Scientist: The site on this bacterial pyridoxamine 5'-phosphate oxidase mixes greasy side chains with charges and exposed backbone, so a binder has to cover hydrophobic surface without stranding polar groups. Ours is a 118-residue nanobody, and numbering runs sequentially along each chain, with no antibody scheme.

The target is: MAKQFPALDDKHIQFIEQQKLFFVATAADQGYVNVSPKGLDSLRIINKHTVAWLNLTGSGNESAAHILQNPRMTLMFCSFDKQPLILRLYGTATAIHPKDSDWPQYDGLFPDYRGARQIFLLSIELVQTSCGFAVPY

The starting nanobody is: QVQLVESGGGLVQPGGSLRLSCAASGFTISLYAMTWVRQAPGKGPEWIAVIFLSGSTRRTDSTKGRFTISRDNAKNTLYLQMTSLKPEDTALYYCAKPPTRPGSPEYRGPGTQVTVSS

Computed backbone of the complex, before any changes:
């Protein structure tokens, strides 16, 4: 059964923190959907409505280009073993670049990684959970 | 009004320990990710550690496990326990409440100076 929430709760946060990877989906108005895997070390849960993630790779350049046209972004977290759960965060994102005046305020959330390209700030509009048992092996 | 005030810094010999405190007012620290950051003279800010809403923590590898972030929700206070201090740990240490939206103010305290010297 899929469940919907207006914001993260404590159980969602605990689940997210247990994952090693998450997936980011973006799309412009036209063209293909981008789906990219990211390591959890790049993610920071700022509060129940807001997450940030640091992009170190070129796949995030496509995401940055997408959100300029259409700011929608989905993050997905999955487990198929002990806690068979799919958690999705839907919302709107802003890209923050090293030259932006806001950069120093968000860069302090992360270790000093070489090659940091953007920080994406996601304002969560909907949290959805669904059962992972329905996914075929 | 959101305020953060750090304390507990000072002069300490190499190998010593300090516990830094960050007293928060105007918001509840357990509802936000909270961080410690340091800035040595002539260098940019260096993230040290974060404590999340759940109480779980992450810390920079550069301090090799010598620093531990914690909080006391009843006192609305954030801590950094520092051990085995080295001269390279000399810096201004401050806590921060990260902004939740672009253009929103980041709240940080004025910092507390830690000086590690014989």
């Amino acid at each position: 059964m899929a469940k919907q929430f207006p914001a993260l709760d404590d159980k969602h946060i605990q689940f997210i923190e247990q994952q090693k990877l998450f997936f980011v989906a973006t799309a412009a108005d036209q063209g293909y959907v981008n789906v990219s895997p990211k390591g959890l070390d790049s993610l920071r849960i700022i509060n129940k409505h807001t997450v940030a993630w640091l992009n170190l790779t070129g796949s995030g350049n496509e995401s940055a280009a997408h959100i300029l046209q259409n700011p929608r972004m989905t993050l997905m977290f999955c487990s198929f073993d002990k806690q068979p759960l799919i958690l999705r965060l839907y919302g709107t994102a802003t890209a923050i670049h090293p030259k932006d005046s806001d950069w120093p305020q968000y860069d302090g959330l992360f270790p000093d990684y070489r090659g940091a390209r953007q920080i994406f700030l996601l304002s969560i509009e909907l949290v959805q959970t669904s059962c992972g048992f329905a996914v075929p092996y | 009004q959101v305020q953060l005030v750090e304390s507990g810094g000072g002069l300490v010999q190499p190998g010593g320990s300090l516990r830094l405190s960050c007293a928060a007012s105007g918001f509840t620290i357990s509802l936000y990710a909270m961080t410690w950051v340091r800035q040595a003279p002539g260098k940019g800010p260096e993230w040290i550690a974060v404590i999340f809403l759940s109480g779980s923590t992450r810390r920079t590898d550069s301090t090799k496990g010598r620093f531990t972030i914690s909080r006391d929700n009843a006192k609305n206070t954030l801590y950094l326990q520092m051990t085995s201090l080295k001269p390279e740990d000399t810096a201004l240490y401050y806590c921060a409440k990260p902004p939740t939206r672009p253009g929103s103010p980041e709240y940080r305290g004025p910092g507390t100076q830690v000086t590690v010297s014989s």

How do they meet?

Colleague: Nothing here is measured; structures and binding effects alike are computed. The binder's CDR1 and CDR2 loops lie against the target strand running from Arg44 to Asn47, while CDR3 reaches the target's helical stretch around Gln105 and Tyr106. Each candidate is compared with the current lead, the best design so far.

Scientist: Take L53R, in CDR2. Keep or toss, as far as binding goes?

Colleague: Toss; predicted binding worsens. Binder Leu53 rests against target Ile13, Asn47 and Lys48, whereas the arginine cannot be placed reliably. A long cation probably suits neither the hydrophobic isoleucine nor the positive lysine.

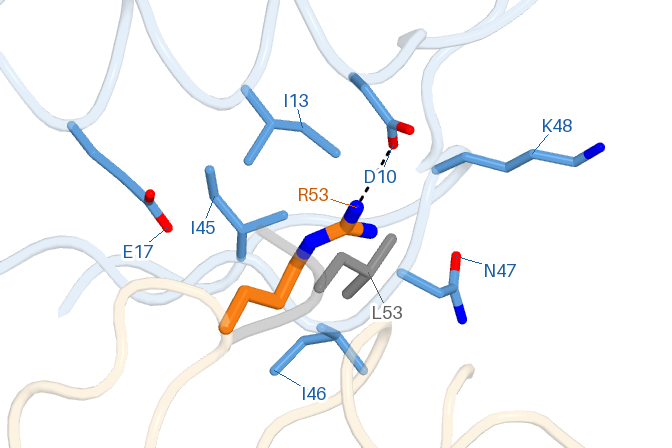
L53R near target Ile13, Asn47 and Lys48, with the old side chain gray, the new one orange and target residues blue. Only one of the repeated predictions is pictured each time, with dashes for its possible hydrogen bonds; the text goes by what most predictions agree on, which may be fewer bonds.

Scientist: How would you characterise the outcome of P99Y, in CDR3?

Colleague: Impaired binding, by prediction. Binder Pro99 sits against target Gln105 and Tyr106. The tyrosine's position is uncertain, so I can only infer that its ring is too bulky to lie against that helix.

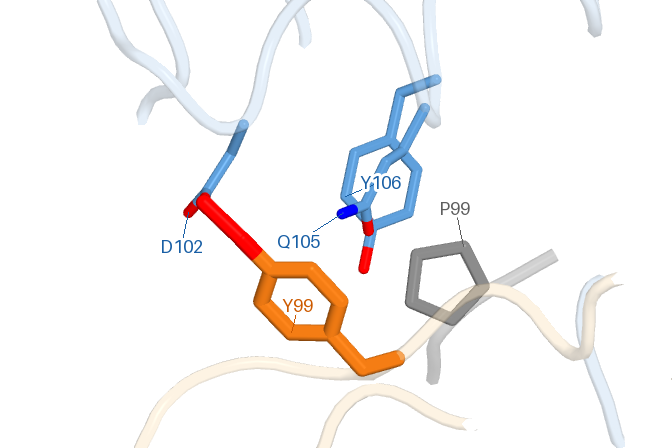
P99Y beside target Asp102, Gln105 and Tyr106.

Scientist: Is P99S favourable or unfavourable for binding?

Colleague: Favourable in the model, and this candidate becomes the current lead. Where proline simply touches target Gln105 and Tyr106, binder Ser99 hydrogen-bonds to them through its backbone. Binder Ser104 also gains a backbone hydrogen bond to target Gln105. Proline has no amide hydrogen and restricts the chain, so a small, more flexible residue may let the loop settle against the helix.

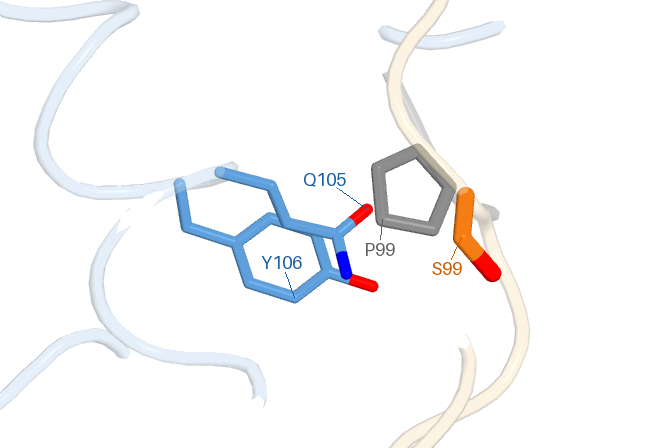
P99S with target Gln105 and Tyr106.

Scientist: Does S99W improve binding to the target?

Colleague: No, it is predicted to make binding much worse. The serine's hydrogen bonding to target Gln105 and Tyr106 gives way to a tryptophan with no dependable placement. Together with the tyrosine result, that suggests limited room.

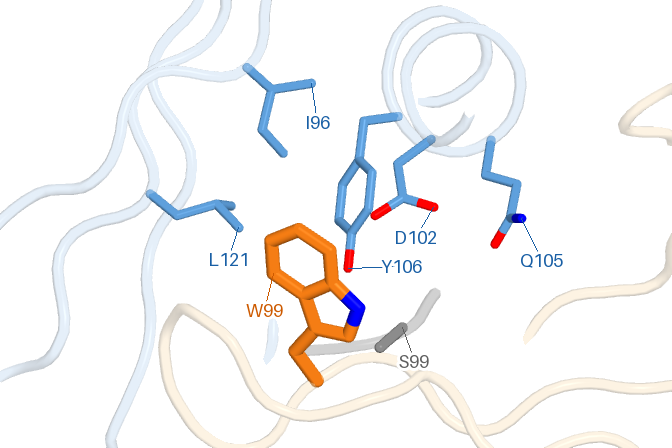
S99W among target Ile96, Gln105, Tyr106 and Leu121.

Scientist: Does S99R sacrifice binding strength?

Colleague: Yes, a great deal of predicted strength is lost. Arginine could in principle pair with target Asp102, but no trustworthy arrangement emerges to replace the serine's hydrogen bonds. Size seems the common problem, whether the side chain is aromatic or charged, and binder Ser99 stays.

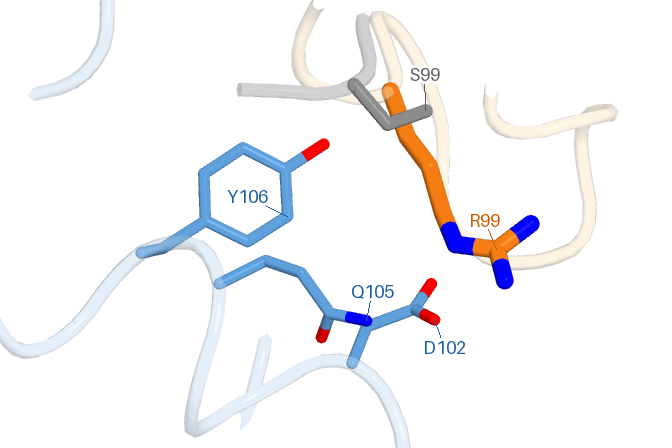
S99R near target Asp102, Gln105 and Tyr106.

Scientist: Would you estimate that P98V, next door in CDR3, improves, impairs or maintains binding?

Colleague: It likely improves it, according to the model. Binder Pro98 contacts target Leu109, while Val98 reaches both Leu109 and Ile46. Binder Val50 and Phe52 also come against target Leu109, and binder Leu53 against target Ile45. In exchange, binder Trp47 leaves target Pro111, and binder Ser56 and Ser104 lose their hydrogen bonds to target Glu17 and Gln105, respectively. Better hydrophobic packing across strand and helix plausibly outweighs those losses. The current lead is now P98V+P99S.

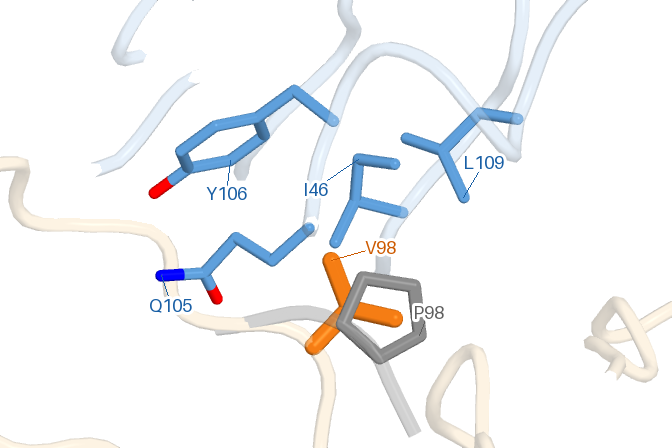
P98V with target Ile46, Gln105, Tyr106 and Leu109.

Scientist: What about E106Y, further along CDR3: keep or toss?

Colleague: Either; computed binding is about the same. Binder Glu106 only grazes target Gln105, and tyrosine lies more fully against it. Covering that polar side chain apparently adds little, so the current lead retains glutamate.

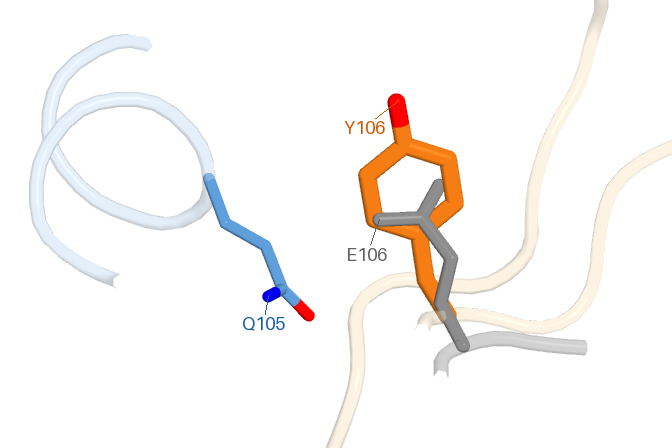
E106Y beside target Gln105.

Scientist: Characterise the binding outcome of R58D, in CDR2.

Colleague: Impaired binding is expected. Binder Arg58 is close to the like charge of target Arg44, but it hydrogen-bonds to the target backbone at Gly108, Leu109 and Phe110, and lies along Leu109, Phe110 and Pro111. Aspartate forms a salt bridge with target Arg44 and still touches Pro111, yet gives up those hydrogen bonds. Both it and binder Asp61 end up near the negative target Asp112. Binder Val50 also leaves target Leu109, although binder Trp47 picks up target Pro104 and Gln105. I infer that arginine's hold on the backbone is worth more than the new charge pair.

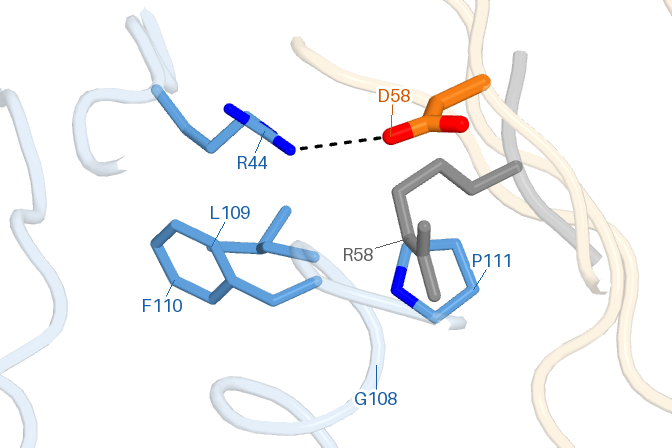
R58D with target Arg44 and the stretch from Gly108 to Pro111.

Scientist: State whether L53Y is favourable or unfavourable.

Colleague: Strongly unfavourable for predicted binding. In the current lead, binder Leu53 nestles against target Ile45 and Asn47. Tyrosine keeps the asparagine contact but trades target Ile45 for Ile13. As arginine also fares badly here, the spot probably prefers a moderately sized aliphatic group that fits close to the strand.

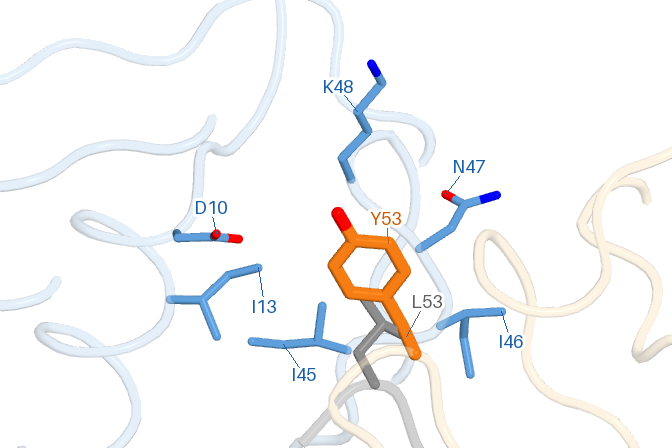
L53Y among target Ile13, Ile45 and Asn47.

Scientist: Does Y32K, in CDR1, improve binding?

Colleague: No, it is roughly neutral in the model. Binder Tyr32 leans on target Asn47, while lysine only brushes target Ile46 and Asn47. The ring's contact seems dispensable, though the current lead is unchanged.

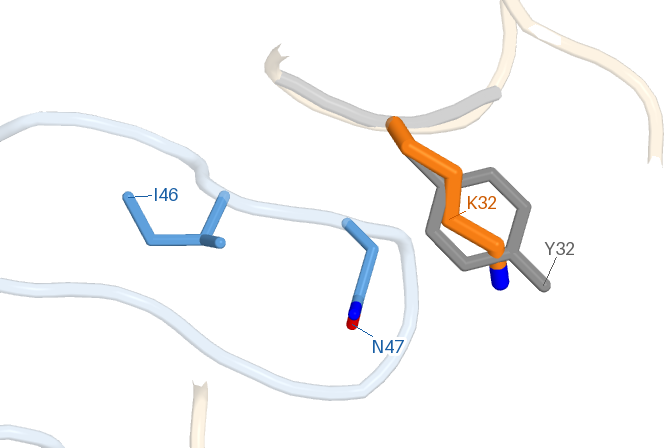
Y32K near target Ile46 and Asn47.

Scientist: Does L31D, also in CDR1, cost any binding strength?

Colleague: No, predicted strength improves. Binder Leu31 hardly engages target Ile46, Asn47 or Lys48, whereas aspartate settles against Lys48 and forms a salt bridge with it. The gain could come from that pairing, or from swapping a poorly buried greasy group for a polar one. The replacement is carried forward, making the current lead L31D+P98V+P99S.

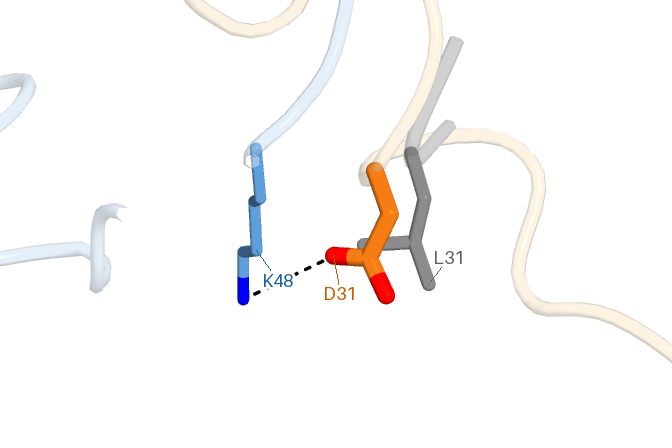
L31D beside target Lys48.

Scientist: What is your estimate for F52R, in CDR2: improves, impairs or maintains?

Colleague: It likely impairs binding, and the predicted loss is large. Binder Phe52 lies against target Arg44 and Leu109. Arginine gains a hydrogen bond to the backbone of that leucine, but loses the packing against it and puts a positive charge beside target Arg44. Binder Arg58 loses its hydrogen bond to target Gly108 and its contact with target Phe110, while binder Trp47 shifts from target Gly108 to Pro104 and Gln105. Repulsion, lost hydrophobic cover and disturbed neighbours may all contribute.

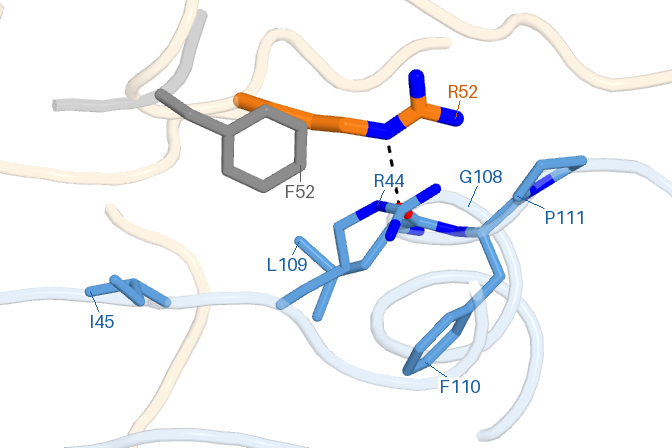
F52R with target Arg44, Gly108, Leu109 and Phe110.

Scientist: Keep or toss Y32H?

Colleague: Either; modelled binding is essentially unaffected. Histidine preserves the tyrosine's contact with target Asn47 and adds a hydrogen bond to it. That bond may merely replace one with water, and binder Tyr32 stays.

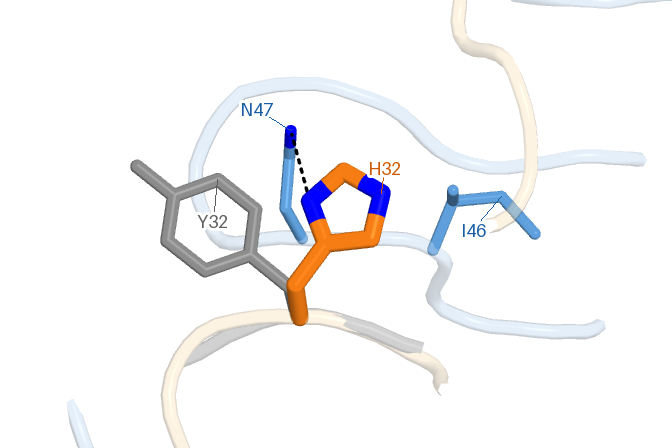
Y32H beside target Ile46 and Asn47.

Scientist: And how would you characterise Y32Q?

Colleague: As little changed in predicted binding. Glutamine exchanges the ring's packing against target Asn47 for a hydrogen bond. With tyrosine, lysine, histidine and glutamine all comparable, this binder position looks tolerant, and the current lead stands.

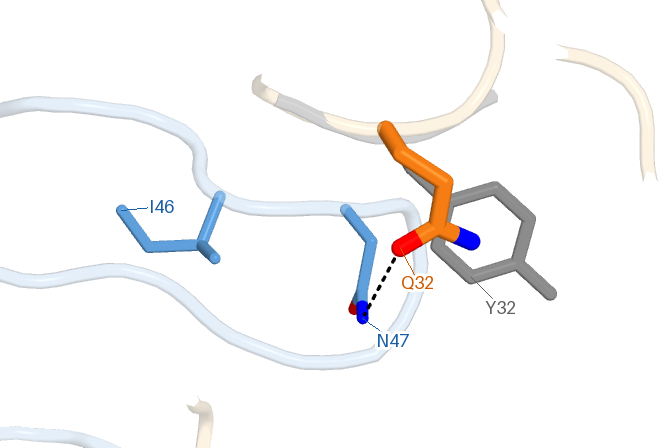
Y32Q with target Ile46 and Asn47.

Scientist: Is G103N, in CDR3, favourable or unfavourable?

Colleague: Neither; the prediction looks neutral. Binder Gly103 hydrogen-bonds to target Asp102 through its backbone, and asparagine does the same. The added side chain seems to be accommodated without helping, so glycine remains.

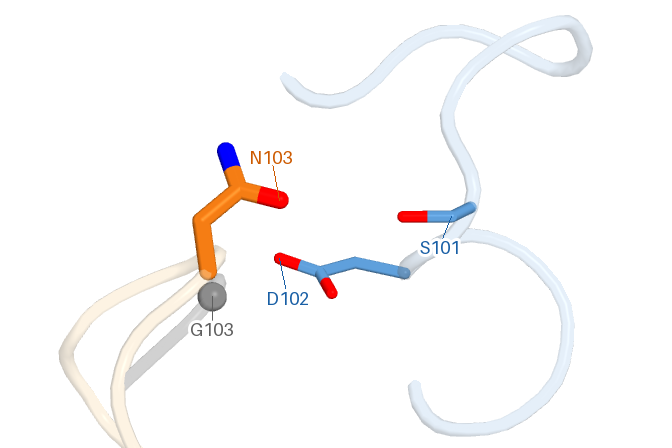
G103N near target Ser101 and Asp102.

Scientist: Does A33I, in CDR1, improve binding?

Colleague: No, computed binding becomes far worse. Binder Ala33 touches target Ile46 and shares a backbone-to-backbone hydrogen bond with it. Isoleucine keeps both and also reaches target Ile45 and Leu109, while binder Val98 gains target Tyr106. However, binder Asp31 loses its salt bridge to target Lys48, and binder Leu53 leaves target Asn47. The contacts alone don't explain so large a drop. Perhaps a branched side chain strains the fit where the backbones come close.

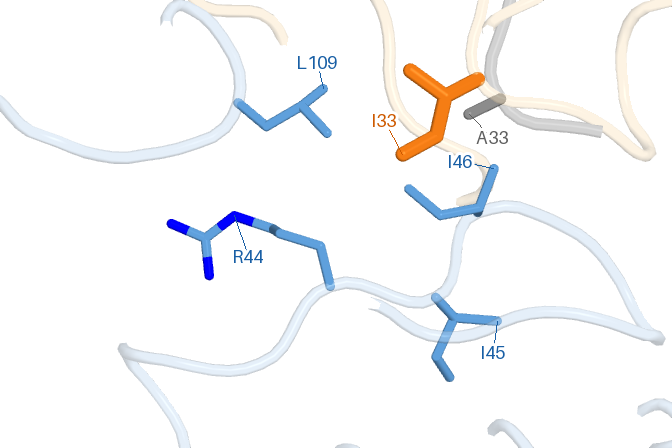
A33I among target Arg44, Ile45, Ile46 and Leu109.

Scientist: Does D31Q sacrifice binding strength?

Colleague: No, expected strength is about preserved, and the current lead keeps aspartate. Glutamine gives up the salt bridge and only skims target Ile46, Asn47 and Lys48. That argues against the bridge being essential. The benefit of L31D may owe more to having a polar residue in place of leucine.

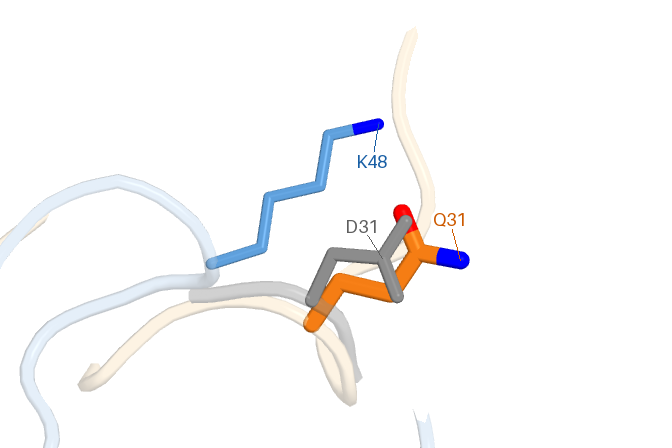
D31Q beside target Lys48.

Scientist: Which candidate ranks best overall?

Colleague: L31D+P98V+P99S, which is predicted to bind far better than the start and has a confidently modelled interface.

Its sequence is: QVQLVESGGGLVQPGGSLRLSCAASGFTISDYAMTWVRQAPGKGPEWIAVIFLSGSTRRTDSTKGRFTISRDNAKNTLYLQMTSLKPEDTALYYCAKVSTRPGSPEYRGPGTQVTVSS

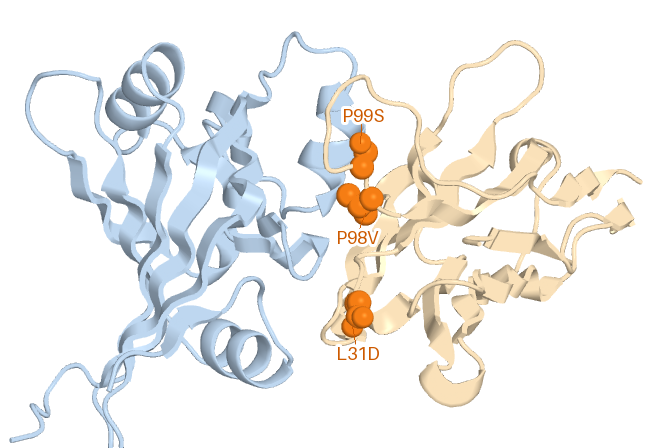
The whole final complex, with the target pale blue, the binder pale orange and the side chains of L31D+P98V+P99S as orange spheres.

Scientist: So what does this target want from a binder?

Colleague: The predictions favour a closely fitted hydrophobic centre over target Ile45, Ile46 and Leu109, supplied by binder Val98, Val50, Phe52 and Leu53. Around it, they favour hydrogen bonds involving backbone. A small binder Ala33 pairs with the target strand, a small, flexible binder Ser99 meets target Tyr106, and the long binder Arg58 reaches the target backbone from Gly108 to Phe110. Binder position 31 does better with a polar side chain, charged or not, while positions 32, 103 and 106 tolerate the replacements tried.

They disfavour bulk at binder positions 33 and 99, tyrosine or arginine at 53, and arginine at 52, next to target Arg44. They also argue against trading binder Arg58 for a salt bridge. At this site, an added contact seems to help little if it disturbs the fit of the residues around it.